Replacements in a two-helix minibinder against a sigma-70 region 2 domain

The target was the RNA polymerase sigma-70 region 2 domain-containing protein from Lachnospiraceae.

Target sequence: MEDQKIIALYFQRAETAITESKNKYSRLLLSISYGILKIMADAEECENDTYLKTWNAIPPKQPENLQAFLSKIVRNLSLDRYDSLHAEKRGGGEVPVVLEELSEVLPDKGAIPGESN
Starting binder sequence: MARRRKSERRREKREQILILIHMMVLKLAGRKKGRKEYLKEIDEILDELAEMSDDDDDDAVQALLRRAEALMAKVMRQ

Predicted starting complex, target first:
Amino acid sequence: MEDQKIIALYFQRAETAITESKNKYSRLLLSISYGILKIMADAEECENDTYLKTWNAIPPKQPENLQAFLSKIVRNLSLDRYDSLHAEKRGGGEVPVVLEELSEVLPDKGAIPGESN
Amino acid sequence: MARRRKSERRREKREQILILIHMMVLKLAGRKKGRKEYLKEIDEILDELAEMSDDDDDDAVQALLRRAEALMAKVMRQ
Repeated sequence: MEDQKIIALYFQRAETAITESKNKYSRLLLSISYGILKIMADAEECENDTYLKTWNAIPPKQPENLQAFLSKIVRNLSLDRYDSLHAEKRGGGEVPVVLEELSEVLPDKGAIPGESN
Repeated sequence: MARRRKSERRREKREQILILIHMMVLKLAGRKKGRKEYLKEIDEILDELAEMSDDDDDDAVQALLRRAEALMAKVMRQ
């Protein structure tokens, strides 16, 4: 679906705006967020929060390029989440636990469907 | 034919801007010094990109790409 049609759904307050945004942009948004967070569950939460923030921003916002609009939101949410997960105020005391947990949370590296599109 | 090439090039440039921004953000995510200032410049580029239509001329898209490339050079030096 074209971005302008999706944006029109947001203005109509049709919840299908979120469905269409996810159909078109979920791979991109997850790639951005997972690249920052390295934790798929957190990336999926940031993606969902991106759609909710977009729902509250449109209207009155009228972007011409929804891809860039959504990318900005998911990136900022992901950086906020990154800061919370890494606890900058306590960064001197929590580092030793991370390495063992990383080995336990590695996602399926081959799950990304972009190879043959 | 020439019309198809121009619009594809503009789209490719917009996508390249998004890729550069993603790479910069990955570099900046763990950084404490200067991160806020760089992210503000990134947000400005994304805001301008979000207002670009498919009909914007090649010069406007190229100028934004050059701005993203210049910012990338600064980020990678830090």

Every structure and every outcome described here was computed by a predictive model, not measured in a laboratory.

1. The first step combined histidine 22 to tyrosine, in the binder's first helix, with aspartate 43 to glutamate, in its second. His22 had packed against the target's Ile32, and Asp43 had lain against the target's Lys72. The pair scored far below the starting design, which remained the best design so far. The model gave no trustworthy placement for the variant, so its new contacts cannot be read. Glutamate keeps aspartate's charge but is longer, and tyrosine is bulkier than histidine; added size may therefore have been the difficulty, though the two replacements were not separated.

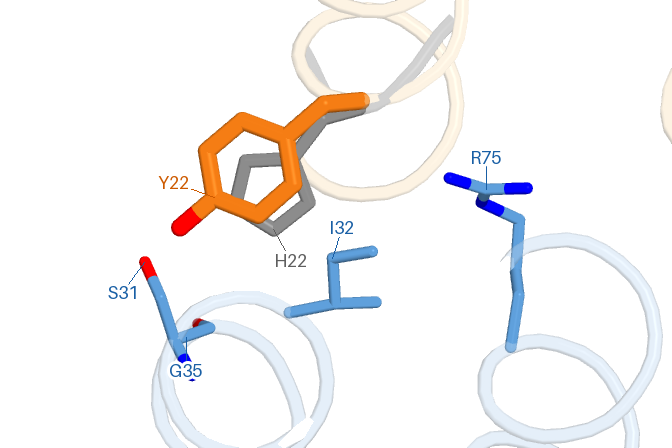
Histidine 22 to tyrosine, with the old side chain in gray, the new one in orange and target residues Ser31, Ile32, Gly35 and Arg75 in blue; the variant is laid onto the earlier design's pose. Throughout, dashed lines are the polar contacts of just the one model drawn; the text follows the consensus of the predictions, so the two can differ.

2. Two second-helix positions changed next: leucine 39 to valine and aspartate 43 to lysine. Leu39 had packed on the target's Leu79, and Asp43 on its Lys72. Predicted affinity fell by a large margin, and the starting design was kept. Again no reliable pose emerged. A plausible reason is charge, since lysine 43 would bring a positive group toward the positive Lys72 where a negative one had been. The shorter valine may also have mattered, and this step cannot tell the two apart.

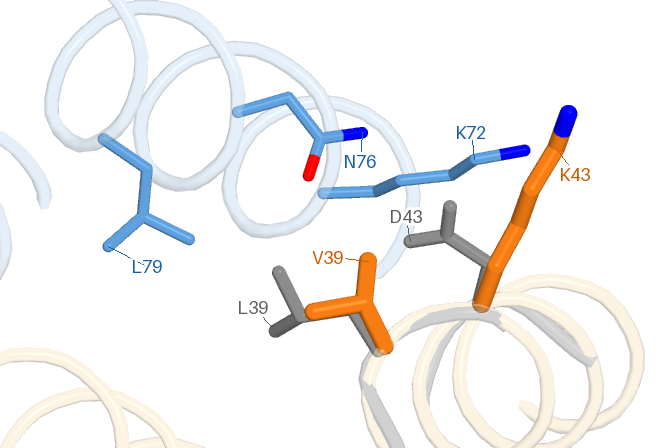
Aspartate 43 to lysine and leucine 39 to valine, laid onto the earlier design's pose, with target residues Lys72, Asn76 and Leu79.

3. Four replacements were made together: alanine 29 to lysine, glycine 30 to glutamine, leucine 46 to tyrosine and alanine 50 to valine. In the first helix, Ala29 had packed on the target's Tyr82, with Gly30 only lightly in reach of it. In the second, Leu46 had covered Lys72, while Ala50 had packed on Ala68 and Phe69 and shared backbone hydrogen bonds with Glu64 and Asn65. The set was expected to hurt binding severely, and the starting design stayed in place. With no dependable pose and four simultaneous changes, the cause remains open.

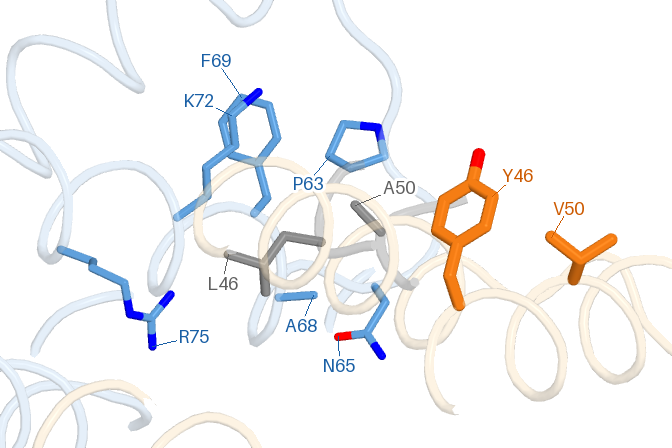
Alanine 50 to valine and leucine 46 to tyrosine, laid onto the earlier design's pose, with target residues Pro63, Asn65, Ala68, Phe69, Lys72 and Arg75.

4. This step joined leucine 26 to valine, in the first helix, with glutamate 51 to tyrosine, in the second. Leu26 had packed on the target's Gly35 and Ile36; Glu51 had made only slight contact with Gln62, Pro63 and Glu64. Predicted affinity rose, and the variant became the best design so far, carrying Val26 and Tyr51 forward. Val26 kept its contact with Gly35 but lost Ile36, whereas Tyr51 now packed firmly on Gln62 and Pro63. Removing a negative charge from the neighborhood of the target's Glu64 may have helped, although the contribution of each replacement is unknown.

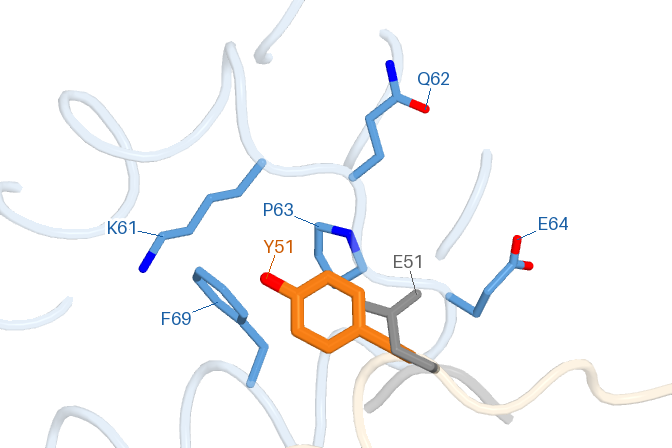
Glutamate 51 to tyrosine, with target residues Lys61, Gln62, Pro63, Glu64 and Phe69.

5. Arginine 35 to tyrosine was paired with tyrosine 51 to leucine, both in the second helix. Arg35 had formed a salt bridge with the target's Asp83, and Tyr51 had packed on Gln62 and Pro63. The variant scored far below the best design so far, which was retained. Tyr35 was left with only a glancing contact to Asp83, and Leu51 with weak ones to Gln62 and Glu64. The likeliest reason is the lost pairing of opposite charges at Asp83, but the weaker packing at position 51 could have contributed.

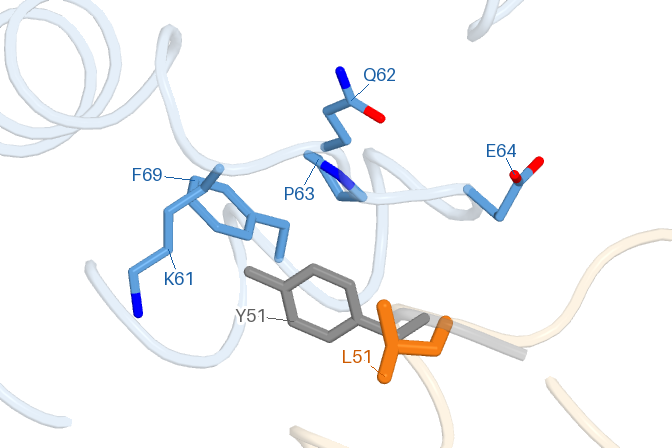
Tyrosine 51 to leucine, with target residues Lys61, Gln62, Pro63, Glu64 and Phe69.

6. Two leucines of the second helix were replaced: leucine 46 to methionine and leucine 49 to lysine. Leu46 had packed on the target's Lys72, and Leu49 on its Ala68. The change was expected to hurt, and neither replacement was kept. Met46 actually spread over more of the target, touching Ala68, Ser71 and Lys72, and Lys49 stayed against Ala68. Elsewhere, the binder's Leu18 lost Gln67 and its Val26 lost Gly35. One possible reason is that lysine 49 set a charged side chain against a nonpolar alanine, a cost that the wider reach of Met46 did not offset.

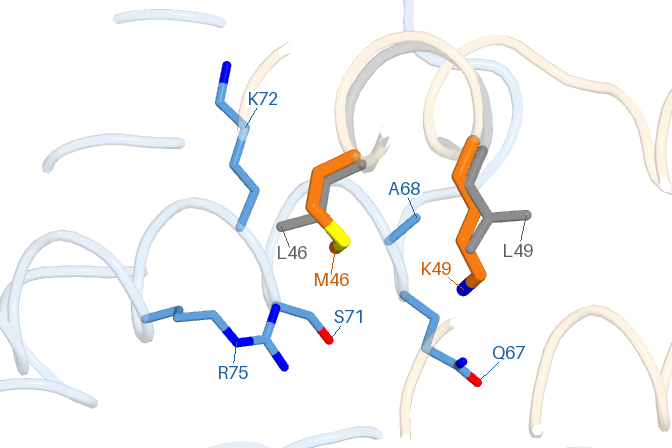
Leucine 46 to methionine and leucine 49 to lysine, with the old binder laid onto the new pose and target residues Gln67, Ala68, Ser71, Lys72 and Arg75.

7. The next set held glutamate 15 to threonine, valine 25 to methionine and glycine 30 to isoleucine in the first helix, and arginine 35 to lysine in the second. Glu15 had lightly touched the target's Gln67 and Gly30 its Tyr82. Val25 had packed on Ile36, Arg75 and Leu79, and Arg35 had bridged to Asp83. Predicted affinity dropped sharply, so the previous design was kept. The binder shifted on the target. Met25 no longer reached Leu79, Ile30 only grazed Lys38, and Thr15 had no lasting contact. Lys35 merely brushed Tyr82, losing the salt bridge; this suggests that a positive charge alone was not enough at that position. Leu46 gained Ser71 and the backbone of Leu39 a hydrogen bond to Arg75, but Val26 lost Gly35 and Ala29 lost Tyr82.

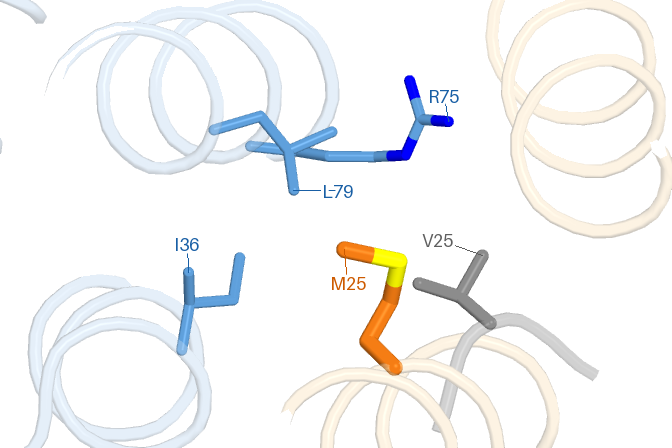
Valine 25 to methionine, with target residues Ile36, Arg75 and Leu79.

8. Here valine 25 became tyrosine, valine 26 became threonine, leucine 39 became tryptophan and leucine 46 became glutamine. Val25 had packed on the target's Ile36, Arg75 and Leu79, Val26 on Gly35, Leu39 on Leu79 and Leu46 on Lys72. The variant scored far below the best design so far and was dropped. The pose moved again: Tyr25 lost Ile36, Trp39 found no steady partner, and Thr26 skimmed Val95, Pro96 and Val97. Gln46 did gain polar contacts, with hydrogen bonds to the backbone of Ala68 and to Arg75. The binder's Glu15 and His22 turned to Leu106 and Leu102, while Ala29 lost Tyr82 and Asp43 its hydrogen bond to Asn76. Large aromatic side chains at positions 25 and 39 may have been too bulky for the original fit.

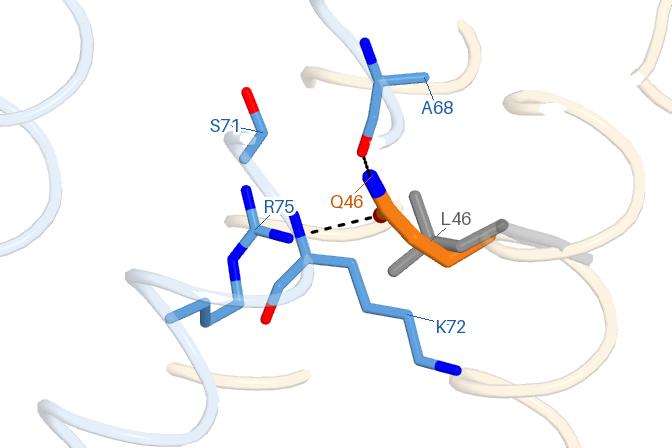
Leucine 46 to glutamine, with the old binder laid onto the new pose and target residues Ala68, Ser71, Lys72 and Arg75.

9. Isoleucine 21 to tyrosine, valine 25 to aspartate and valine 26 to asparagine altered the first helix, while methionine 52 to asparagine altered the loop after the second. Ile21 had packed on the target's Arg75, Val25 on Ile36, Arg75 and Leu79, and Val26 on Gly35; Met52 had come only marginally near Glu64. A severe loss of affinity was predicted, and none of the four was carried forward. The model settled on no reliable pose. Polar side chains at positions 25 and 26 probably suited this partly nonpolar surface poorly, but the set does not isolate them.

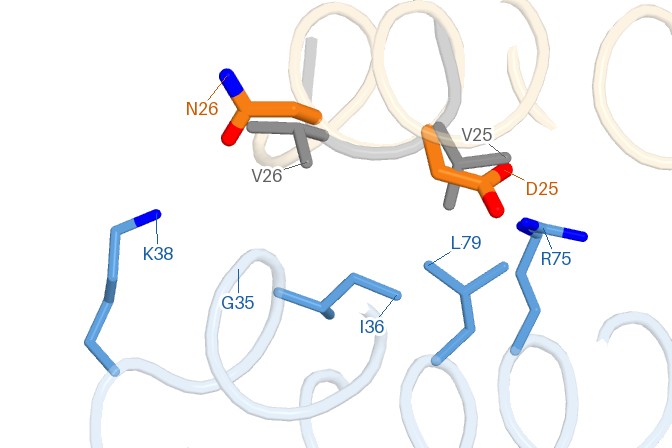
Valine 25 to aspartate and valine 26 to asparagine, laid onto the earlier design's pose, with target residues Gly35, Ile36, Lys38, Arg75 and Leu79.

10. Valine 25 to proline was combined with leucine 39 to glutamine. Val25 had packed on the target's Ile36, Arg75 and Leu79, and Leu39 on Leu79. The pair was expected to hurt greatly, and the best design so far did not change. Pro25 held on to Arg75 alone, Gln39 still packed on Leu79, and the shifted pose brought Tyr51 against Phe69. Proline disrupts the hydrogen bonding of a helix, which offers a likely reason, although glutamine 39 was not tested separately.

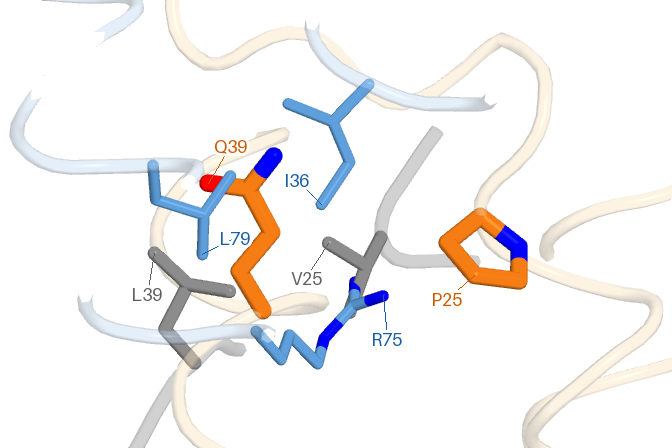
Valine 25 to proline and leucine 39 to glutamine, with target residues Ile36, Arg75 and Leu79.

11. A single replacement followed, leucine 46 to glutamate in the second helix. Leu46 had packed on the target's Lys72. Predicted affinity rose, and the variant became the best design so far, with Glu46 added to Val26 and Tyr51. Glu46 packed on Ala68, Ser71 and Lys72, hydrogen-bonded to the backbone of Lys72 and formed a salt bridge with Arg75. Val26 lost its contact with Gly35, evidently without cancelling the gain. Because nothing else changed, the improvement belongs to this replacement, and its negative charge beside two positive target residues is the probable reason.

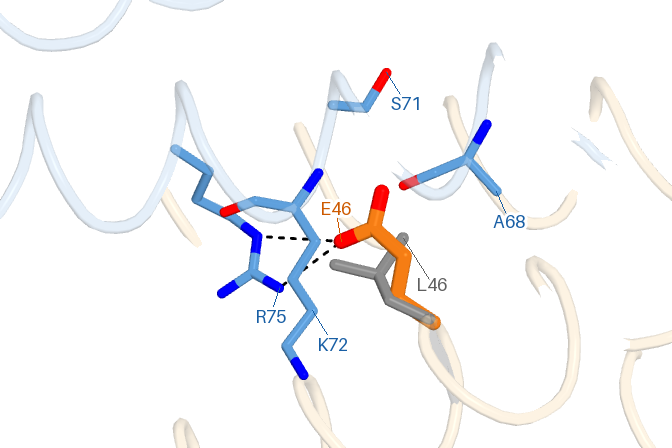
Leucine 46 to glutamate, with target residues Ala68, Ser71, Lys72 and Arg75.

12. Four positions changed at once: alanine 29 to arginine in the first helix, lysine 32 to proline in the loop between the helices, and alanine 50 to isoleucine and tyrosine 51 to methionine in the second helix. Ala29 had packed on the target's Tyr82, and Lys32 had touched nothing steadily. Ala50 had packed on Ala68 and Phe69 with backbone hydrogen bonds to Glu64 and Asn65, and Tyr51 had packed on Gln62 and Pro63. The set scored above the best design so far and replaced it, all four changes included. Arg29 added Ile36 and a hydrogen bond to its backbone, while Pro32 remained free of the target. Ile50 kept its backbone bonds and extended its packing to Pro63 and Lys72; Met51 touched its neighbors only lightly. Ser53 gained Glu64, whereas Asp43 lost Lys72 and Asn76, and Glu46 lost Ala68. The larger nonpolar side chain at position 50 is one plausible source of the gain, but the credit cannot be divided.

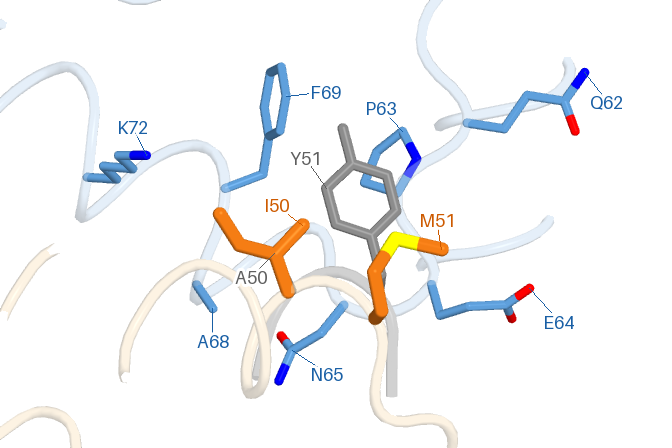
Alanine 50 to isoleucine and tyrosine 51 to methionine, with target residues Gln62, Pro63, Glu64, Asn65, Ala68, Phe69 and Lys72.

13. Histidine 22 to arginine was tried with methionine 51 to tryptophan. His22 had packed on the target's Ile32 and Gly35, and Met51 had sat loosely near Gln62, Pro63 and Glu64. Predicted affinity fell, and both replacements were discarded. Arg22 kept Ile32 but lost Gly35, while Trp51 packed on Lys61, Gln62 and Pro63. The extra aromatic contact did not make up the difference; a longer, charged side chain beside nonpolar Ile32 may explain the loss.

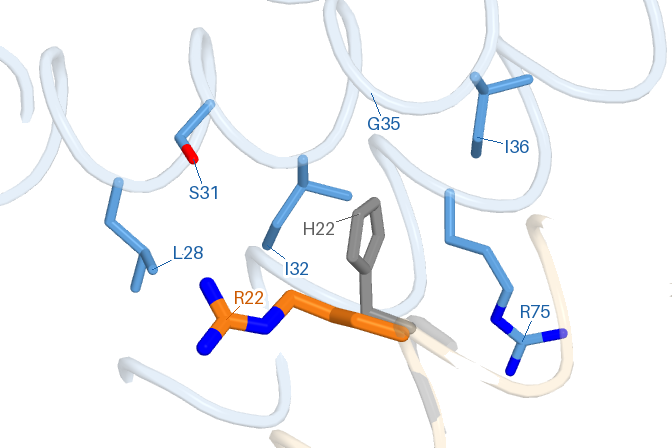
Histidine 22 to arginine, with target residues Leu28, Ser31, Ile32, Gly35, Ile36 and Arg75.

14. Isoleucine 50 to arginine was made alone. Ile50 had packed on the target's Pro63, Ala68, Phe69 and Lys72, with backbone hydrogen bonds to Glu64 and Asn65. The variant scored far below the best design so far, which stood. Arg50 kept Phe69 and the backbone bond to Glu64 only, and its positive charge lay close to that of Lys72. Repulsion between these like charges is a likely reason. Asp43 regained Lys72, but Ser53 lost Glu64.

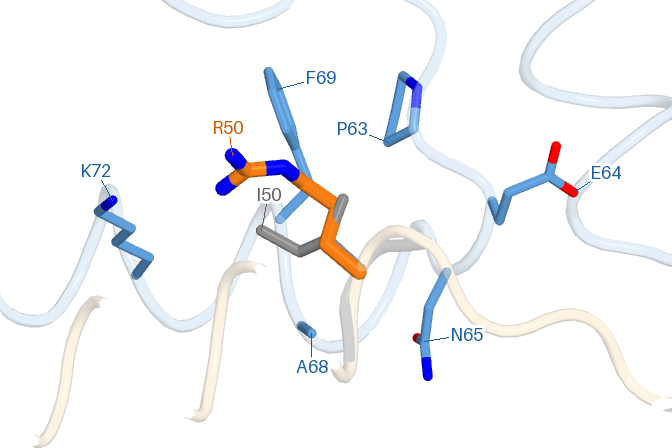
Isoleucine 50 to arginine, with the old binder laid onto the new pose and target residues Pro63, Glu64, Asn65, Ala68, Phe69 and Lys72.

15. This step changed arginine 14 to glutamine, arginine 31 to lysine, isoleucine 50 to glutamate and serine 53 to asparagine. Arg14 had barely met the target's Asn65. Arg31, in the loop between the helices, had made a salt bridge with Asp83 and a hydrogen bond to its backbone. Ile50 had held the contacts described above, and Ser53 had packed on Glu64. The combination was expected to hurt, and the earlier design was retained. Gln14 gained a hydrogen bond to Asn65, Asn53 stayed on Glu64 and Asp43 regained Lys72. Glu50 kept both backbone bonds, Ala68 and Phe69, but lost Pro63 and Lys72. Lys31 lost Asp83 altogether, and that missing charge pair may account for part of the decline.

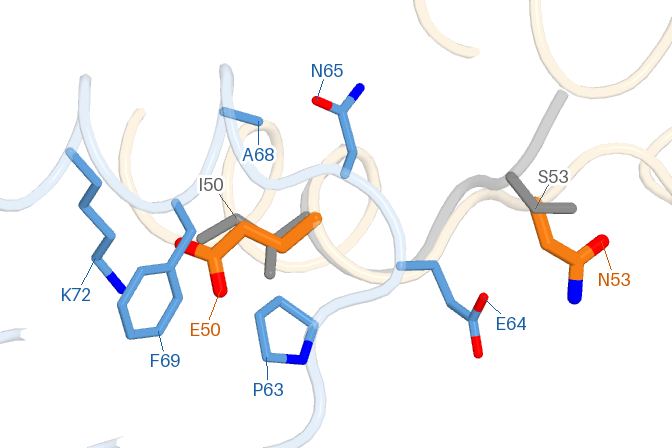
Isoleucine 50 to glutamate and serine 53 to asparagine, with target residues Pro63, Glu64, Asn65, Ala68, Phe69 and Lys72.

16. Serine 53 to glycine was tested alone, in the loop after the second helix. Ser53 had packed on the target's Glu64. Predicted affinity was essentially unchanged, and the serine was kept. Gly53 made only faint contact with Glu64, as expected for a residue without a side chain, so the serine's contact probably contributed little.

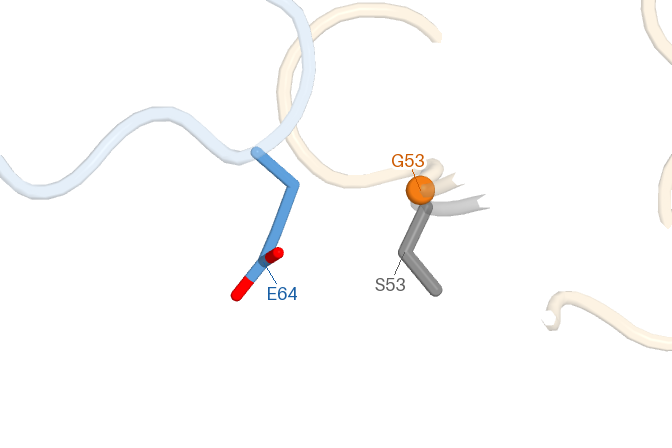
Serine 53 to glycine, with the old binder laid onto the new pose and target residue Glu64.

17. Glutamate 15 to phenylalanine and glycine 30 to alanine were made together in the first helix. Glu15 had just touched the target's Gln67, and Gly30 had no steady contact. The variant scored level with the best design so far and was not adopted. Phe15 packed on Leu28 and Gln67, while Ala30 still met nothing. The contacts do not explain why this added aromatic packing brought no predicted gain.

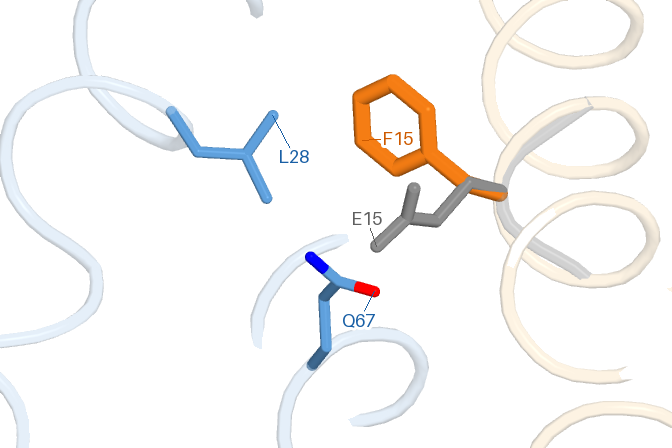
Glutamate 15 to phenylalanine, with the old binder laid onto the new pose and target residues Leu28 and Gln67.

The best design overall was therefore the one reached in step 12. It differed from the start by Val26, Arg29, Pro32, Glu46, Ile50 and Met51, and it scored far above it, with a confidently predicted interface.

Final binder sequence: MARRRKSERRREKREQILILIHMMVVKLRGRPKGRKEYLKEIDEIEDELIMMSDDDDDDAVQALLRRAEALMAKVMRQ

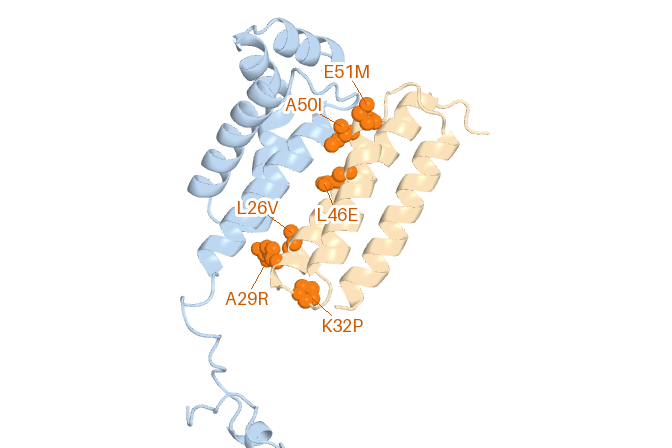
The whole final complex, with the target in pale blue, the binder in pale orange and the side chains that differ from the start as orange spheres.

What the predictions favor is a binder that matches nonpolar side chains and charges to separate parts of this target. In the first helix, Val25 met Ile36, Arg75 and Leu79, and methionine, tyrosine, aspartate and proline there all belonged to sets that scored far lower. Leu39, facing Leu79, showed the same pattern with valine, tryptophan and glutamine. Both positions appear to want the medium-sized nonpolar residue they already had, though neither was tested alone. His22, beside Ile32 and Gly35, was likewise never improved by tyrosine or arginine.

Charge gave the clearest lesson. Near Lys72 and Arg75, a negative side chain at position 46 was favored, and glutamate's advantage over leucine there was isolated. Position 50, close to Lys72 and Phe69, favored isoleucine; arginine alone was strongly disfavored, and glutamate appeared only in a weaker set. Valine failed there in an early combination, so being nonpolar is no guarantee. Toward Asp83, arginines at positions 31 and 35 made the salt bridges, and the lysines tried there lost them, always amid other changes.

Positions 15, 30 and 53 offered little in the last two steps, and position 51 gave mixed results that were never isolated. The predictions advise against placing positive charge near Lys72, proline within the first helix, or bulky aromatics at positions 25 and 39, with the last two cautions resting on combined replacements. They also show that more contacts did not reliably mean higher predicted affinity.